The starting design is a 68-residue minibinder of three helices, modelled against a coiled-coil domain-containing protein from Pantoea.

Target sequence: MMNTHKAFKRLQRAGINDRQAEVMVDIFAQIQQDNALSRADVMQAFTRHNQHILRLSKQSENMETDLSVLRTDFGSLKSDVSILRTDFGSLKSDVSILRTDFDSLKSDVSILRT

Starting binder sequence: SDFEPKLYKLSKMIDKMVKKEKNKEAAIVALELLFEVLEESSKKNGISREIIEKQVKPMVENYKKILS

Backbone model:
């Protein structure tokens, strides 16, 4: 016979709040006290439950696929931002060179007019 | 016997522990307790331990797939 206090403590140590632990222990006690539990009851309940779990497993696989796509998309976005940063840096450099060249030309023109 | 509604309620609580609360340890403990209760009930009601193991182990394995 399951010790309900001991079961409650195991659930608490696992981080389950007191209300949830109490509900679960009550359900376990009800199952334990069931004098009419049969082979057919067990087989039927688990057959339906296992079908539900397989559906949840498929949903989990779909979520993993979605996460993989998101990781790839994020990687592509990071690459695009990196390229834009490099291009902007190159543009800044080009503008700086043009400014320097223009100042030099202005100086040269001034000298020739003297 | 009203076992199926009880299994269904336990299953929903365990699913919530995994998905919402991200508490794999609690889910494992709950499944271990379910197995222990069914093992004791099998002795009382004359249900073969082999049948309980065949039904509970796939449930544990399926939850491990969801958690991984």
């Amino acid at each position: 016979m399951m010790n309900t206090h001991k079961a409650f403590k195991r659930l608490q140590r696992a981080g389950i709040n007191d209300r949830q632990a109490e509900v679960m222990v009550d359900i376990f006690a009800q199952i334990q006290q069931d004098n009419a539990l049969s082979r057919a009851d067990v087989m039927q309940a688990f057959t339906r439950h296992n079908q539900h779990i397989l559906r949840l497993s498929k949903q989990s696989e779909n979520m993993e696929t979605d996460l993989s796509v998101l990781r790839t998309d994020f990687g592509s976005l990071k690459s695009d931002v990196s390229i834009l940063r490099t291009d902007f840096g190159s543009l800044k450099s080009d503008v700086s060179i043009l400014r320097t060249d223009f100042d030099s030309l202005k100086s040269d023109v001034s000298i020739l007019r003297t | 016997s009203d076992f199926e509604p009880k299994l269904y309620k336990l299953s929903k609580m365990i699913d919530k522990m995994v998905k919402k609360e991200k508490n794999k340890e609690a889910a494992i403990v709950a499944l271990e307790l379910l197995f222990e209760v069914l093992e004791e009930s099998s002795k009382k009601n004359g249900i073969s331990r082999e049948i309980i193991e065949k039904q509970v182990k796939p449930m544990v394995e399926n939850y491990k797939k969801i958690l991984s």

Binder helix 1 lays Phe3, Leu7 and Leu10 along a hydrophobic surface that includes target Phe28, Ile31 and Phe46. Helix 2 sets Val29 and Leu33 against target Leu11, while its Glu32 and Glu36 form salt bridges with target Arg10. Helix 3 follows the target from Arg39 to Ser57. All structures and binding effects here are computed, and would need experiments to confirm them.

Each mutant is built on the current lead, initially the starting design. Mutated residues always belong to the binder, and the residues they touch belong to the target.

The first mutant combines Phe3Val, Val29Thr, Leu33Phe and Ile47Val. Phe3 sits among target Ile31, Leu37, Val42, Ala45 and Phe46; Val29 and Leu33 cover Arg10 and Leu11; Ile47 lies along Leu37 to Arg39. Predicted affinity is far lower than the current lead's. No reliable bound structure emerges, possibly because valine underfills one hydrophobic site while phenylalanine crowds another.

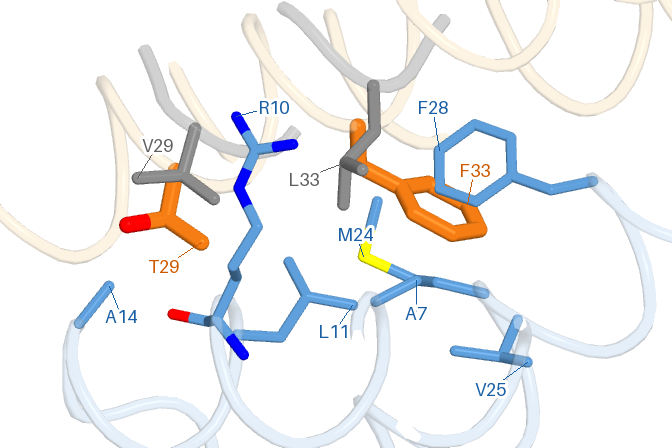
Leu33Phe and Val29Thr, laid onto the earlier pose near target Arg10, Leu11 and Phe28, with old side chains gray, new ones orange and target residues blue. These views use one predicted model apiece and draw its polar contacts as dashes; the description keeps to bonds found in a majority of the models.

Next come Ser11Ala, Met17Leu, Leu33Ile and Gln55Glu. Ser11 hydrogen-bonds to target His49, Met17 touches Ile16 and Met24, Leu33 reaches from Ala7 to Phe28, and Gln55 rests on Phe46. The set is predicted to be detrimental to binding. Ile33 keeps leucine's partners, but Ala11 loses the hydrogen bond, Leu17 leaves Met24, and Glu55 shifts to Met43. These small losses may add up.

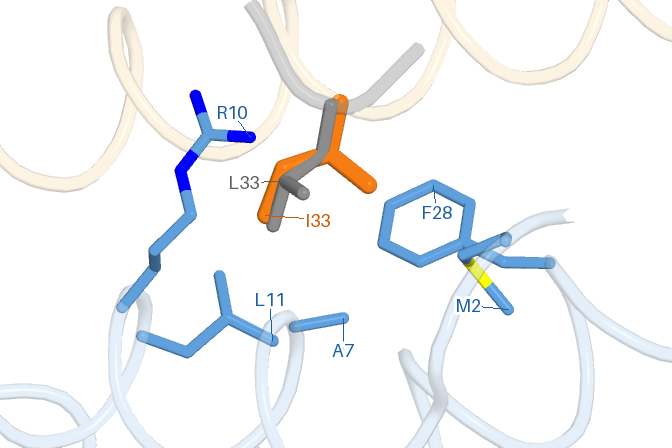
Leu33Ile among target Ala7, Arg10, Leu11 and Phe28.

Phe3Ile and Ala26Val change the ring between target Ile31 and Phe46 and a methyl group against Ile16. The prediction is a much worse binder, with no dependable placement on the target. Isoleucine branches close to the backbone and may substitute poorly for a flat ring, though Val26 could also contribute.

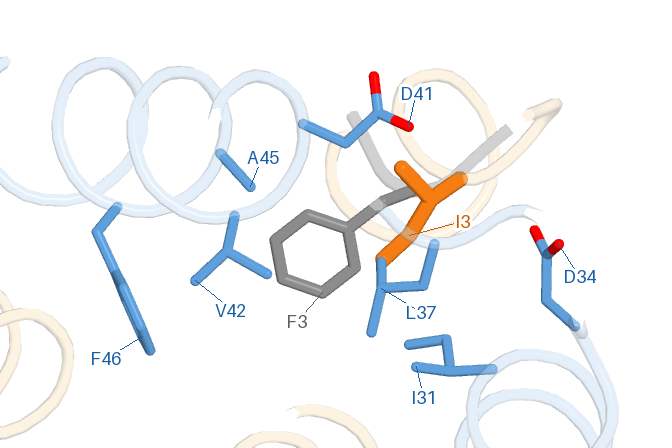
Phe3Ile among target Ile31, Leu37, Val42 and Phe46.

Now take Leu7Pro, Ile51Val, Met59Gly and Ile66Val. Leu7 meets target Ala45, Phe46 and His49, while the helix 3 residues touch Arg39, His49 and Ser57, respectively. Computed affinity falls far below the current lead's, and the complex is uncertain. Proline breaks helical hydrogen bonding and glycine loosens a backbone, so damaged helices are a plausible cause.

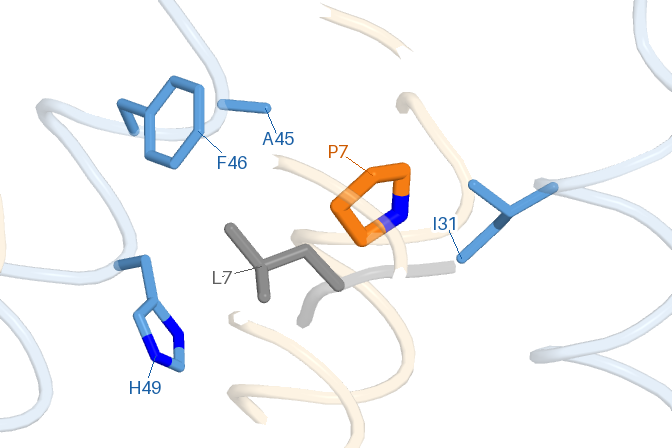
Leu7Pro beside target Ala45, Phe46 and His49.

Val37Ala and Met59Thr follow. Val37, in helix 2, touches target Met2, Phe28, Ile31 and Gln32, and Met59 lies against His49. The pair is predicted to benefit binding, and this mutant becomes the current lead. Ala37 keeps Phe28 and Ile31, and Thr59 meets Phe46. Binder Ser41 gains a hydrogen bond to the target backbone at Ile31, although binder Ser11 loses its bond to His49. A smaller residue at 37 may let helix 2 settle closer, but neither mutation is tested alone.

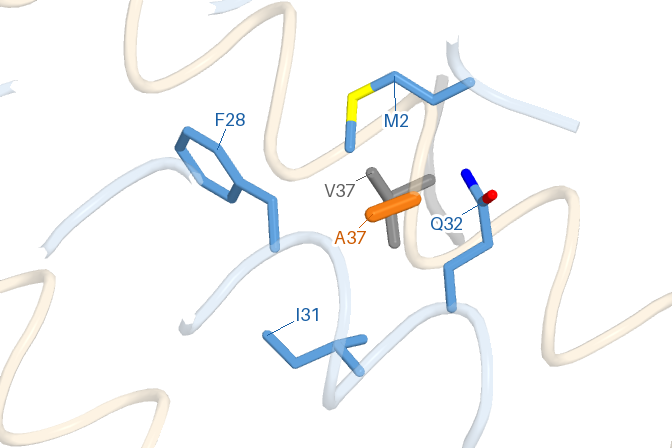
Val37Ala facing target Met2, Phe28, Ile31 and Gln32.

Glu4Tyr and Ala30Val replace a glutamate that touches target Ala45 and salt-bridges to Arg48, and an alanine that only grazes Leu11, Met24 and Phe28. The change is predicted to be neutral and is not kept. Tyr4 lies against Ala45 and Arg48, and Val30 reaches Met24, so packing may offset the lost salt bridge.

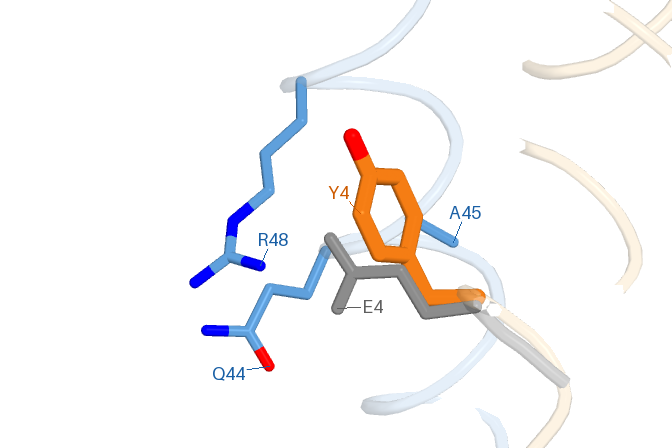
Glu4Tyr beside target Gln44, Ala45 and Arg48.

Another mutant joins Glu4Tyr with Asp2Asn, Ala26Lys and Pro58Ile. Glu4 pairs with target Arg48, Asp2 skims Asp34, Ala26 touches Ala14 and Ile16, and Pro58 has no lasting partner. Predicted affinity is higher, and all four mutations pass into the current lead. Lys26 keeps alanine's partners and hydrogen-bonds to the backbone of target Gly15. Tyr4 again lies on Ala45 and Arg48, while Asn2 and Ile58 hardly meet the target. The new hydrogen bond may help, as may removing proline from helix 3, but their effects cannot be separated.

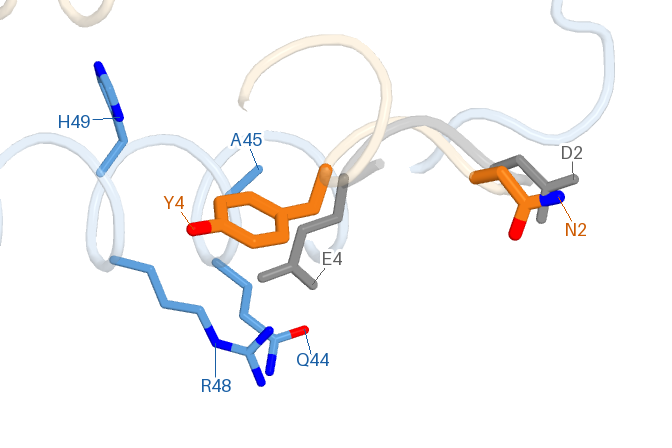
Glu4Tyr and Asp2Asn, with target Ala45, Arg48 and His49.

Consider Leu10Tyr with Lys26Glu. Leu10 nestles against target Met24, Ile27 and Phe28, and Lys26 spans Ala14 to Ile16. Relative to the current lead, these mutations are expected to harm binding. Tyr10 loses Phe28, and Glu26 loses Ala14 and the bond to Gly15. Glutamate's side chain cannot donate a hydrogen bond as lysine's can, and tyrosine may fit the leucine site poorly.

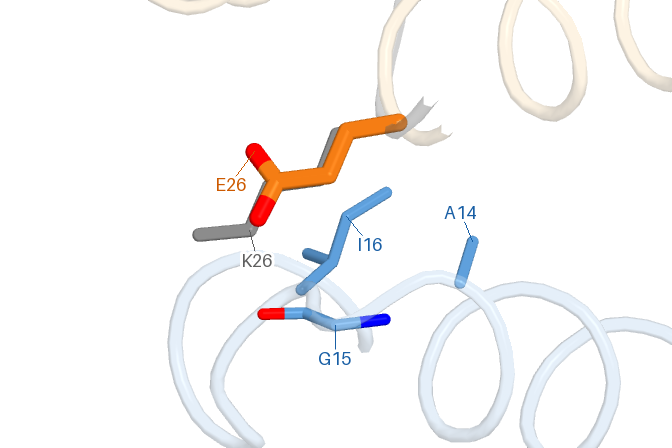
Lys26Glu beside target Ala14, Gly15 and Ile16.

Lys44Tyr and Ser68Ala alter a helix 2 lysine bonded to the backbone of target Gln32 and a terminal serine that brushes Glu64. This is modelled as a worse binder. Tyr44 only skims Gln32 and Asn35, Ala68 has no steady partner, and binder Ser41 and Asn45 also lose their bonds to the target backbone. Disruption of this polar network is the likely cost.

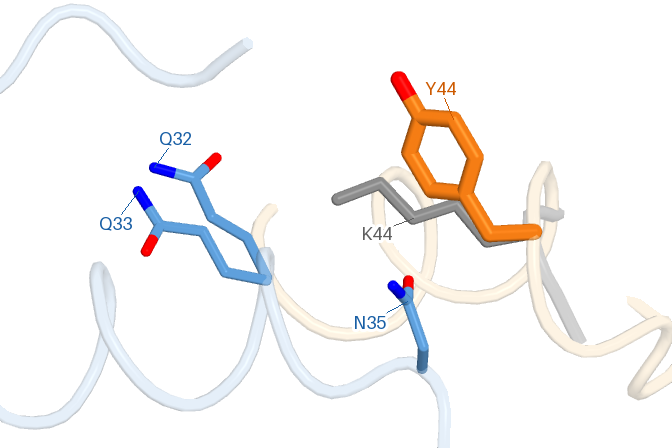
Lys44Tyr near target Gln32, Gln33 and Asn35.

Phe3Leu comes with Glu40Leu. Phe3 fills the site lined by target Ile31 and Phe46, while Glu40 touches Gln32 and hydrogen-bonds to the backbone of Met1. Computed affinity is lower than the current lead's. Leu3 keeps most partners but misses Phe46, and Leu40 touches Met1, Met2 and Gln32 without the hydrogen bond. Either loss could be responsible.

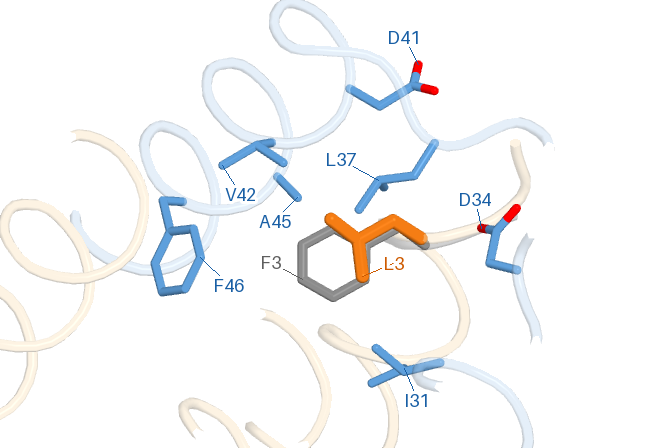
Phe3Leu among target Ile31, Leu37, Val42 and Phe46.

Lys16Asn, Leu33Trp, Leu34Gln and Ser41Phe arrive together. Lys16 lightly touches target Gln20, as Leu34 does Phe28; Leu33 sits against Leu11 and Phe28; Ser41 bonds to the Ile31 backbone. The combination is predicted to be strongly detrimental, and yields no trustworthy complex. Large rings at 33 and 41 may hold helix 2 away from the target.

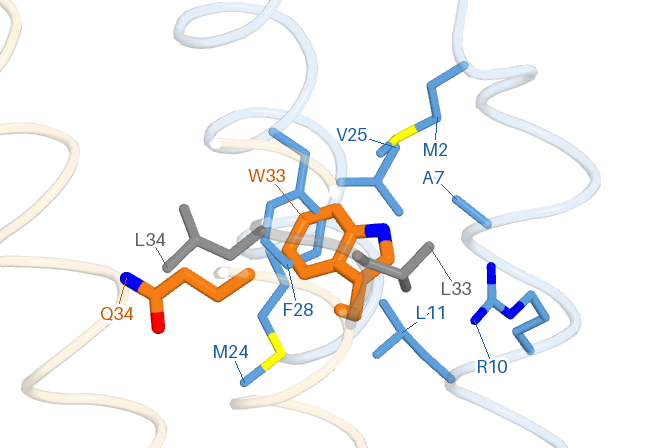
Leu33Trp and Leu34Gln, laid onto the earlier pose near target Leu11, Met24 and Phe28.

Leu10Phe and Glu36Gly change the leucine on target Met24, Ile27 and Phe28 and a glutamate paired with Arg10. A worse binder is predicted. Phe10 keeps the same partners, whereas Gly36 loses the salt bridge. That loss, along with glycine's flexibility within a helix, seems the likelier explanation.

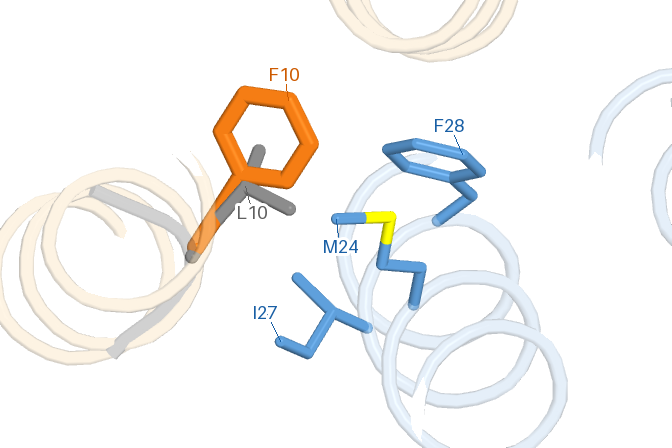
Leu10Phe against target Met24, Ile27 and Phe28.

Next are Leu33Ala and Ile58Ala. In the current lead, Leu33 contacts target Met2, Ala7, Arg10, Leu11 and Phe28, while Ile58 scarcely reaches Asn50. Predicted affinity is far lower, with no settled binding mode. Alanine probably leaves a hydrophobic gap at 33, although an effect at 58 is not excluded.

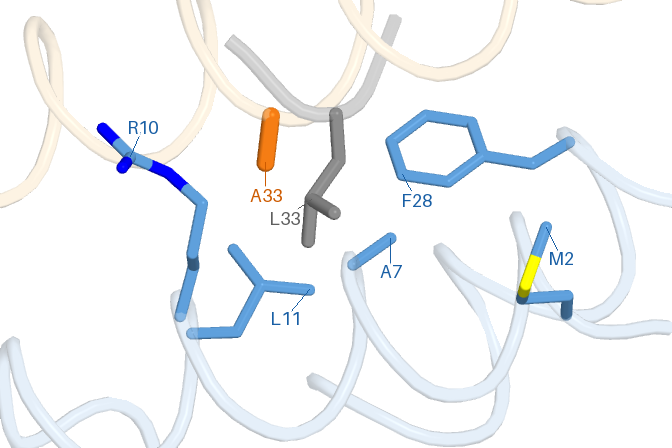
Leu33Ala among target Met2, Ala7, Arg10, Leu11 and Phe28.

Now take Tyr4Arg, Val29Leu, Leu33Ile and Glu36Tyr. Tyr4 rests on target Ala45 and Arg48, and the others all engage Arg10, Glu36 through a salt bridge. These mutations are expected to harm binding greatly. The new contacts cannot be read reliably, but placing a positive charge near Arg48 and removing a negative one near Arg10 may both be unfavorable.

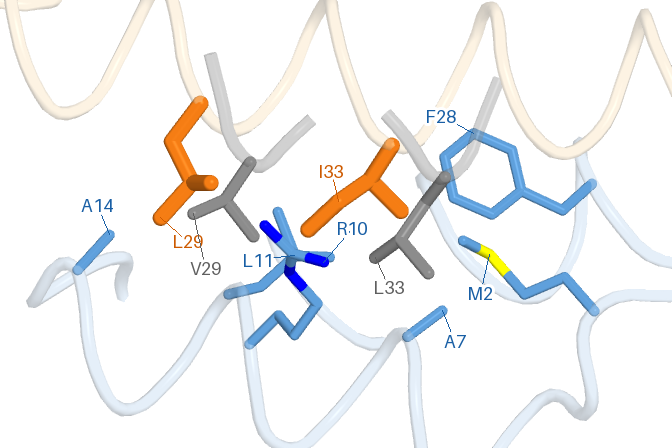
Leu33Ile and Val29Leu near target Arg10, Leu11, Ala14 and Phe28.

Lys26Arg, Asn45Tyr, Ile47Tyr and Gln55Glu form another mutant. Lys26 and Asn45 bond to the target backbone at Gly15 and Asp34, Ile47 follows Leu37 to Arg39, and Gln55 touches Met43 and Phe46. It is modelled as a much worse binder, with no convincing position on the target. The tyrosines may be too bulky beside the target's loop.

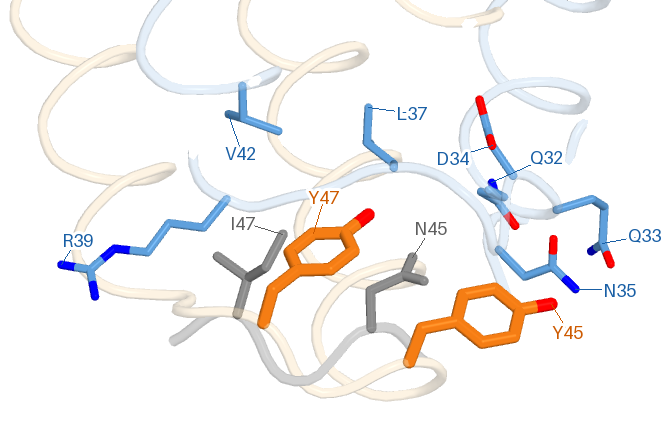
Asn45Tyr and Ile47Tyr near target Asp34, Asn35, Leu37 and Arg39.

Asn2Arg and Leu38Tyr replace a loop residue that grazes target Asp34 and a helix 2 leucine touching Ile31 and Phe46. Computed affinity is far below the current lead's, and the bound arrangement is unresolved. Tyrosine's size and hydroxyl group may be hard to accommodate in this nonpolar space.

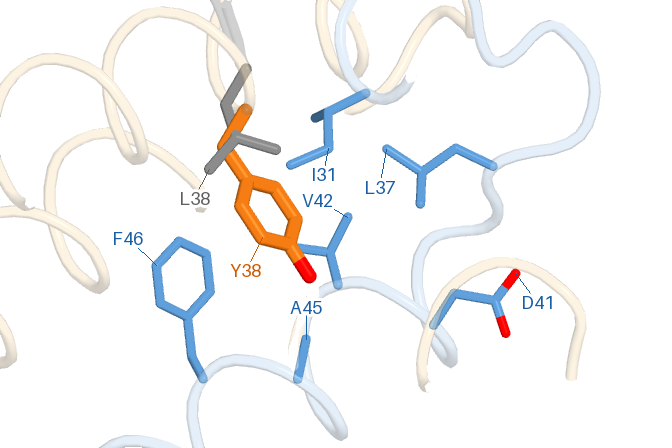
Leu38Tyr among target Ile31, Leu37, Val42 and Phe46.

Consider Tyr4Glu, Leu33Ile, Ala37Ser and Ile47Val. Tyr4 lies on target Arg48, Leu33 and Ala37 share Phe28, and Ile47 covers Leu37 to Arg39. The set is predicted to be neutral for binding, so the current lead stays. Glu4 restores the Arg48 salt bridge and Ser37 hydrogen-bonds to the Phe28 backbone, while Ile33 loses target Met2 and Val47 loses target Leu37. Gains and losses may cancel.

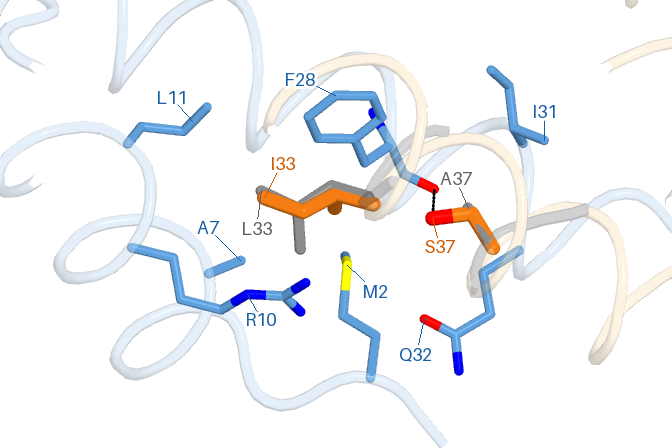
Leu33Ile and Ala37Ser near target Met2, Leu11, Phe28 and Ile31.

Phe3Ala and Glu40Leu revisit the ring between target Ile31 and Phe46 and the glutamate bonded to Met1. The prediction is a far worse binder, lacking a credible bound structure. The earlier Phe3Leu mutant also carries Glu40Leu and suffers less, which points to the need for hydrophobic bulk at position 3.

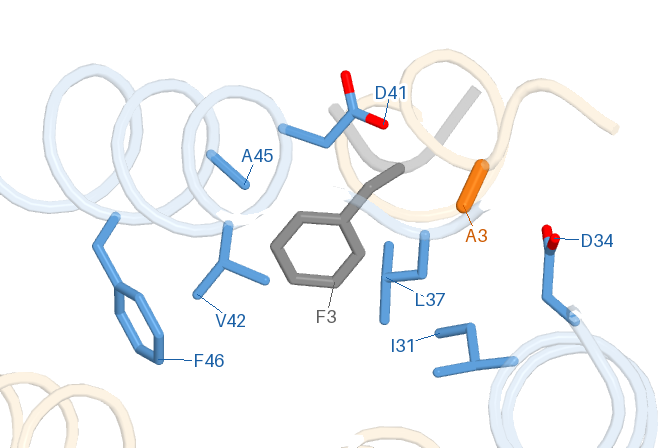
Phe3Ala among target Ile31, Leu37, Val42 and Phe46.

Leu38Val and Lys44Tyr change the leucine on target Ile31 and Phe46 and the lysine bonded to Gln32. Predicted affinity is far lower than the current lead's. Val38 loses Phe46 and only brushes Ile31, Leu37 and Val42, while Tyr44 and binder Ser41 lack the backbone bonds. Lys44Tyr costs less when paired with Ser68Ala, so shortening residue 38 probably adds to the harm.

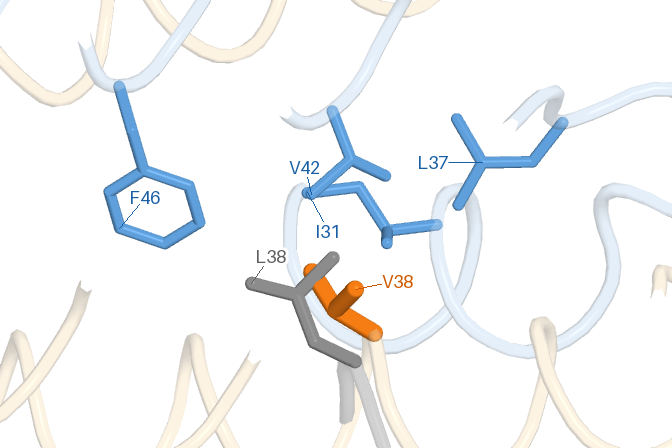
Leu38Val among target Ile31, Leu37, Val42 and Phe46.

The best design overall carries Asp2Asn, Glu4Tyr, Ala26Lys, Val37Ala, Pro58Ile and Met59Thr. It is predicted to bind far better than the starting design, with a confidently modelled interface.

Final binder sequence: SNFYPKLYKLSKMIDKMVKKEKNKEKAIVALELLFEALEESSKKNGISREIIEKQVKITVENYKKILS

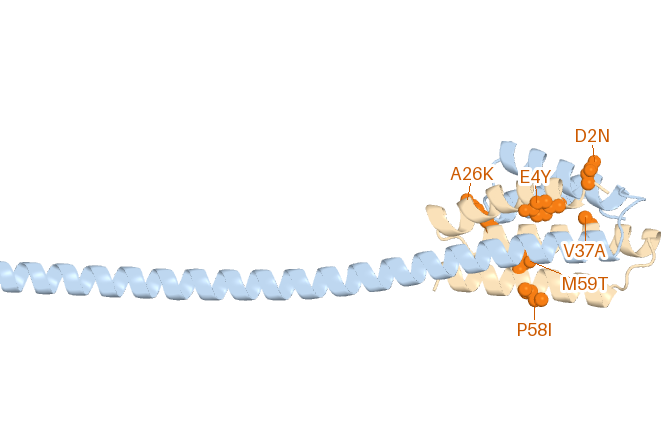
The final complex, with the target pale blue, the binder pale orange and side chains that differ from the start as orange spheres.

The predictions favor closely fitted hydrophobic side chains at the center of this interface. Binder position 3 does best with phenylalanine, reaching from target Ile31 to Phe46. Leucine suits position 38 on the same surface, position 10 against target Met24 and Phe28, and position 33 against target Leu11 and Phe28. Isoleucine can be tolerated at 33, whereas mutants with alanine or an aromatic ring there fare very poorly. Position 37 appears to prefer a small residue, alanine or perhaps serine.

Around that center, the predictions favor polar side chains that bond to the target backbone, namely binder Lys26, Glu40, Ser41, Lys44 and Asn45, together with glutamates at 32 and 36 facing target Arg10. Position 4 accepts glutamate or tyrosine beside target Arg48. Because the mutations come in groups, these preferences are inferences. They argue against shrinking the hydrophobic anchors, putting bulky rings at 33, 38 or along the target's loop, giving up the backbone hydrogen bonds, and placing proline or glycine within the binder's helices.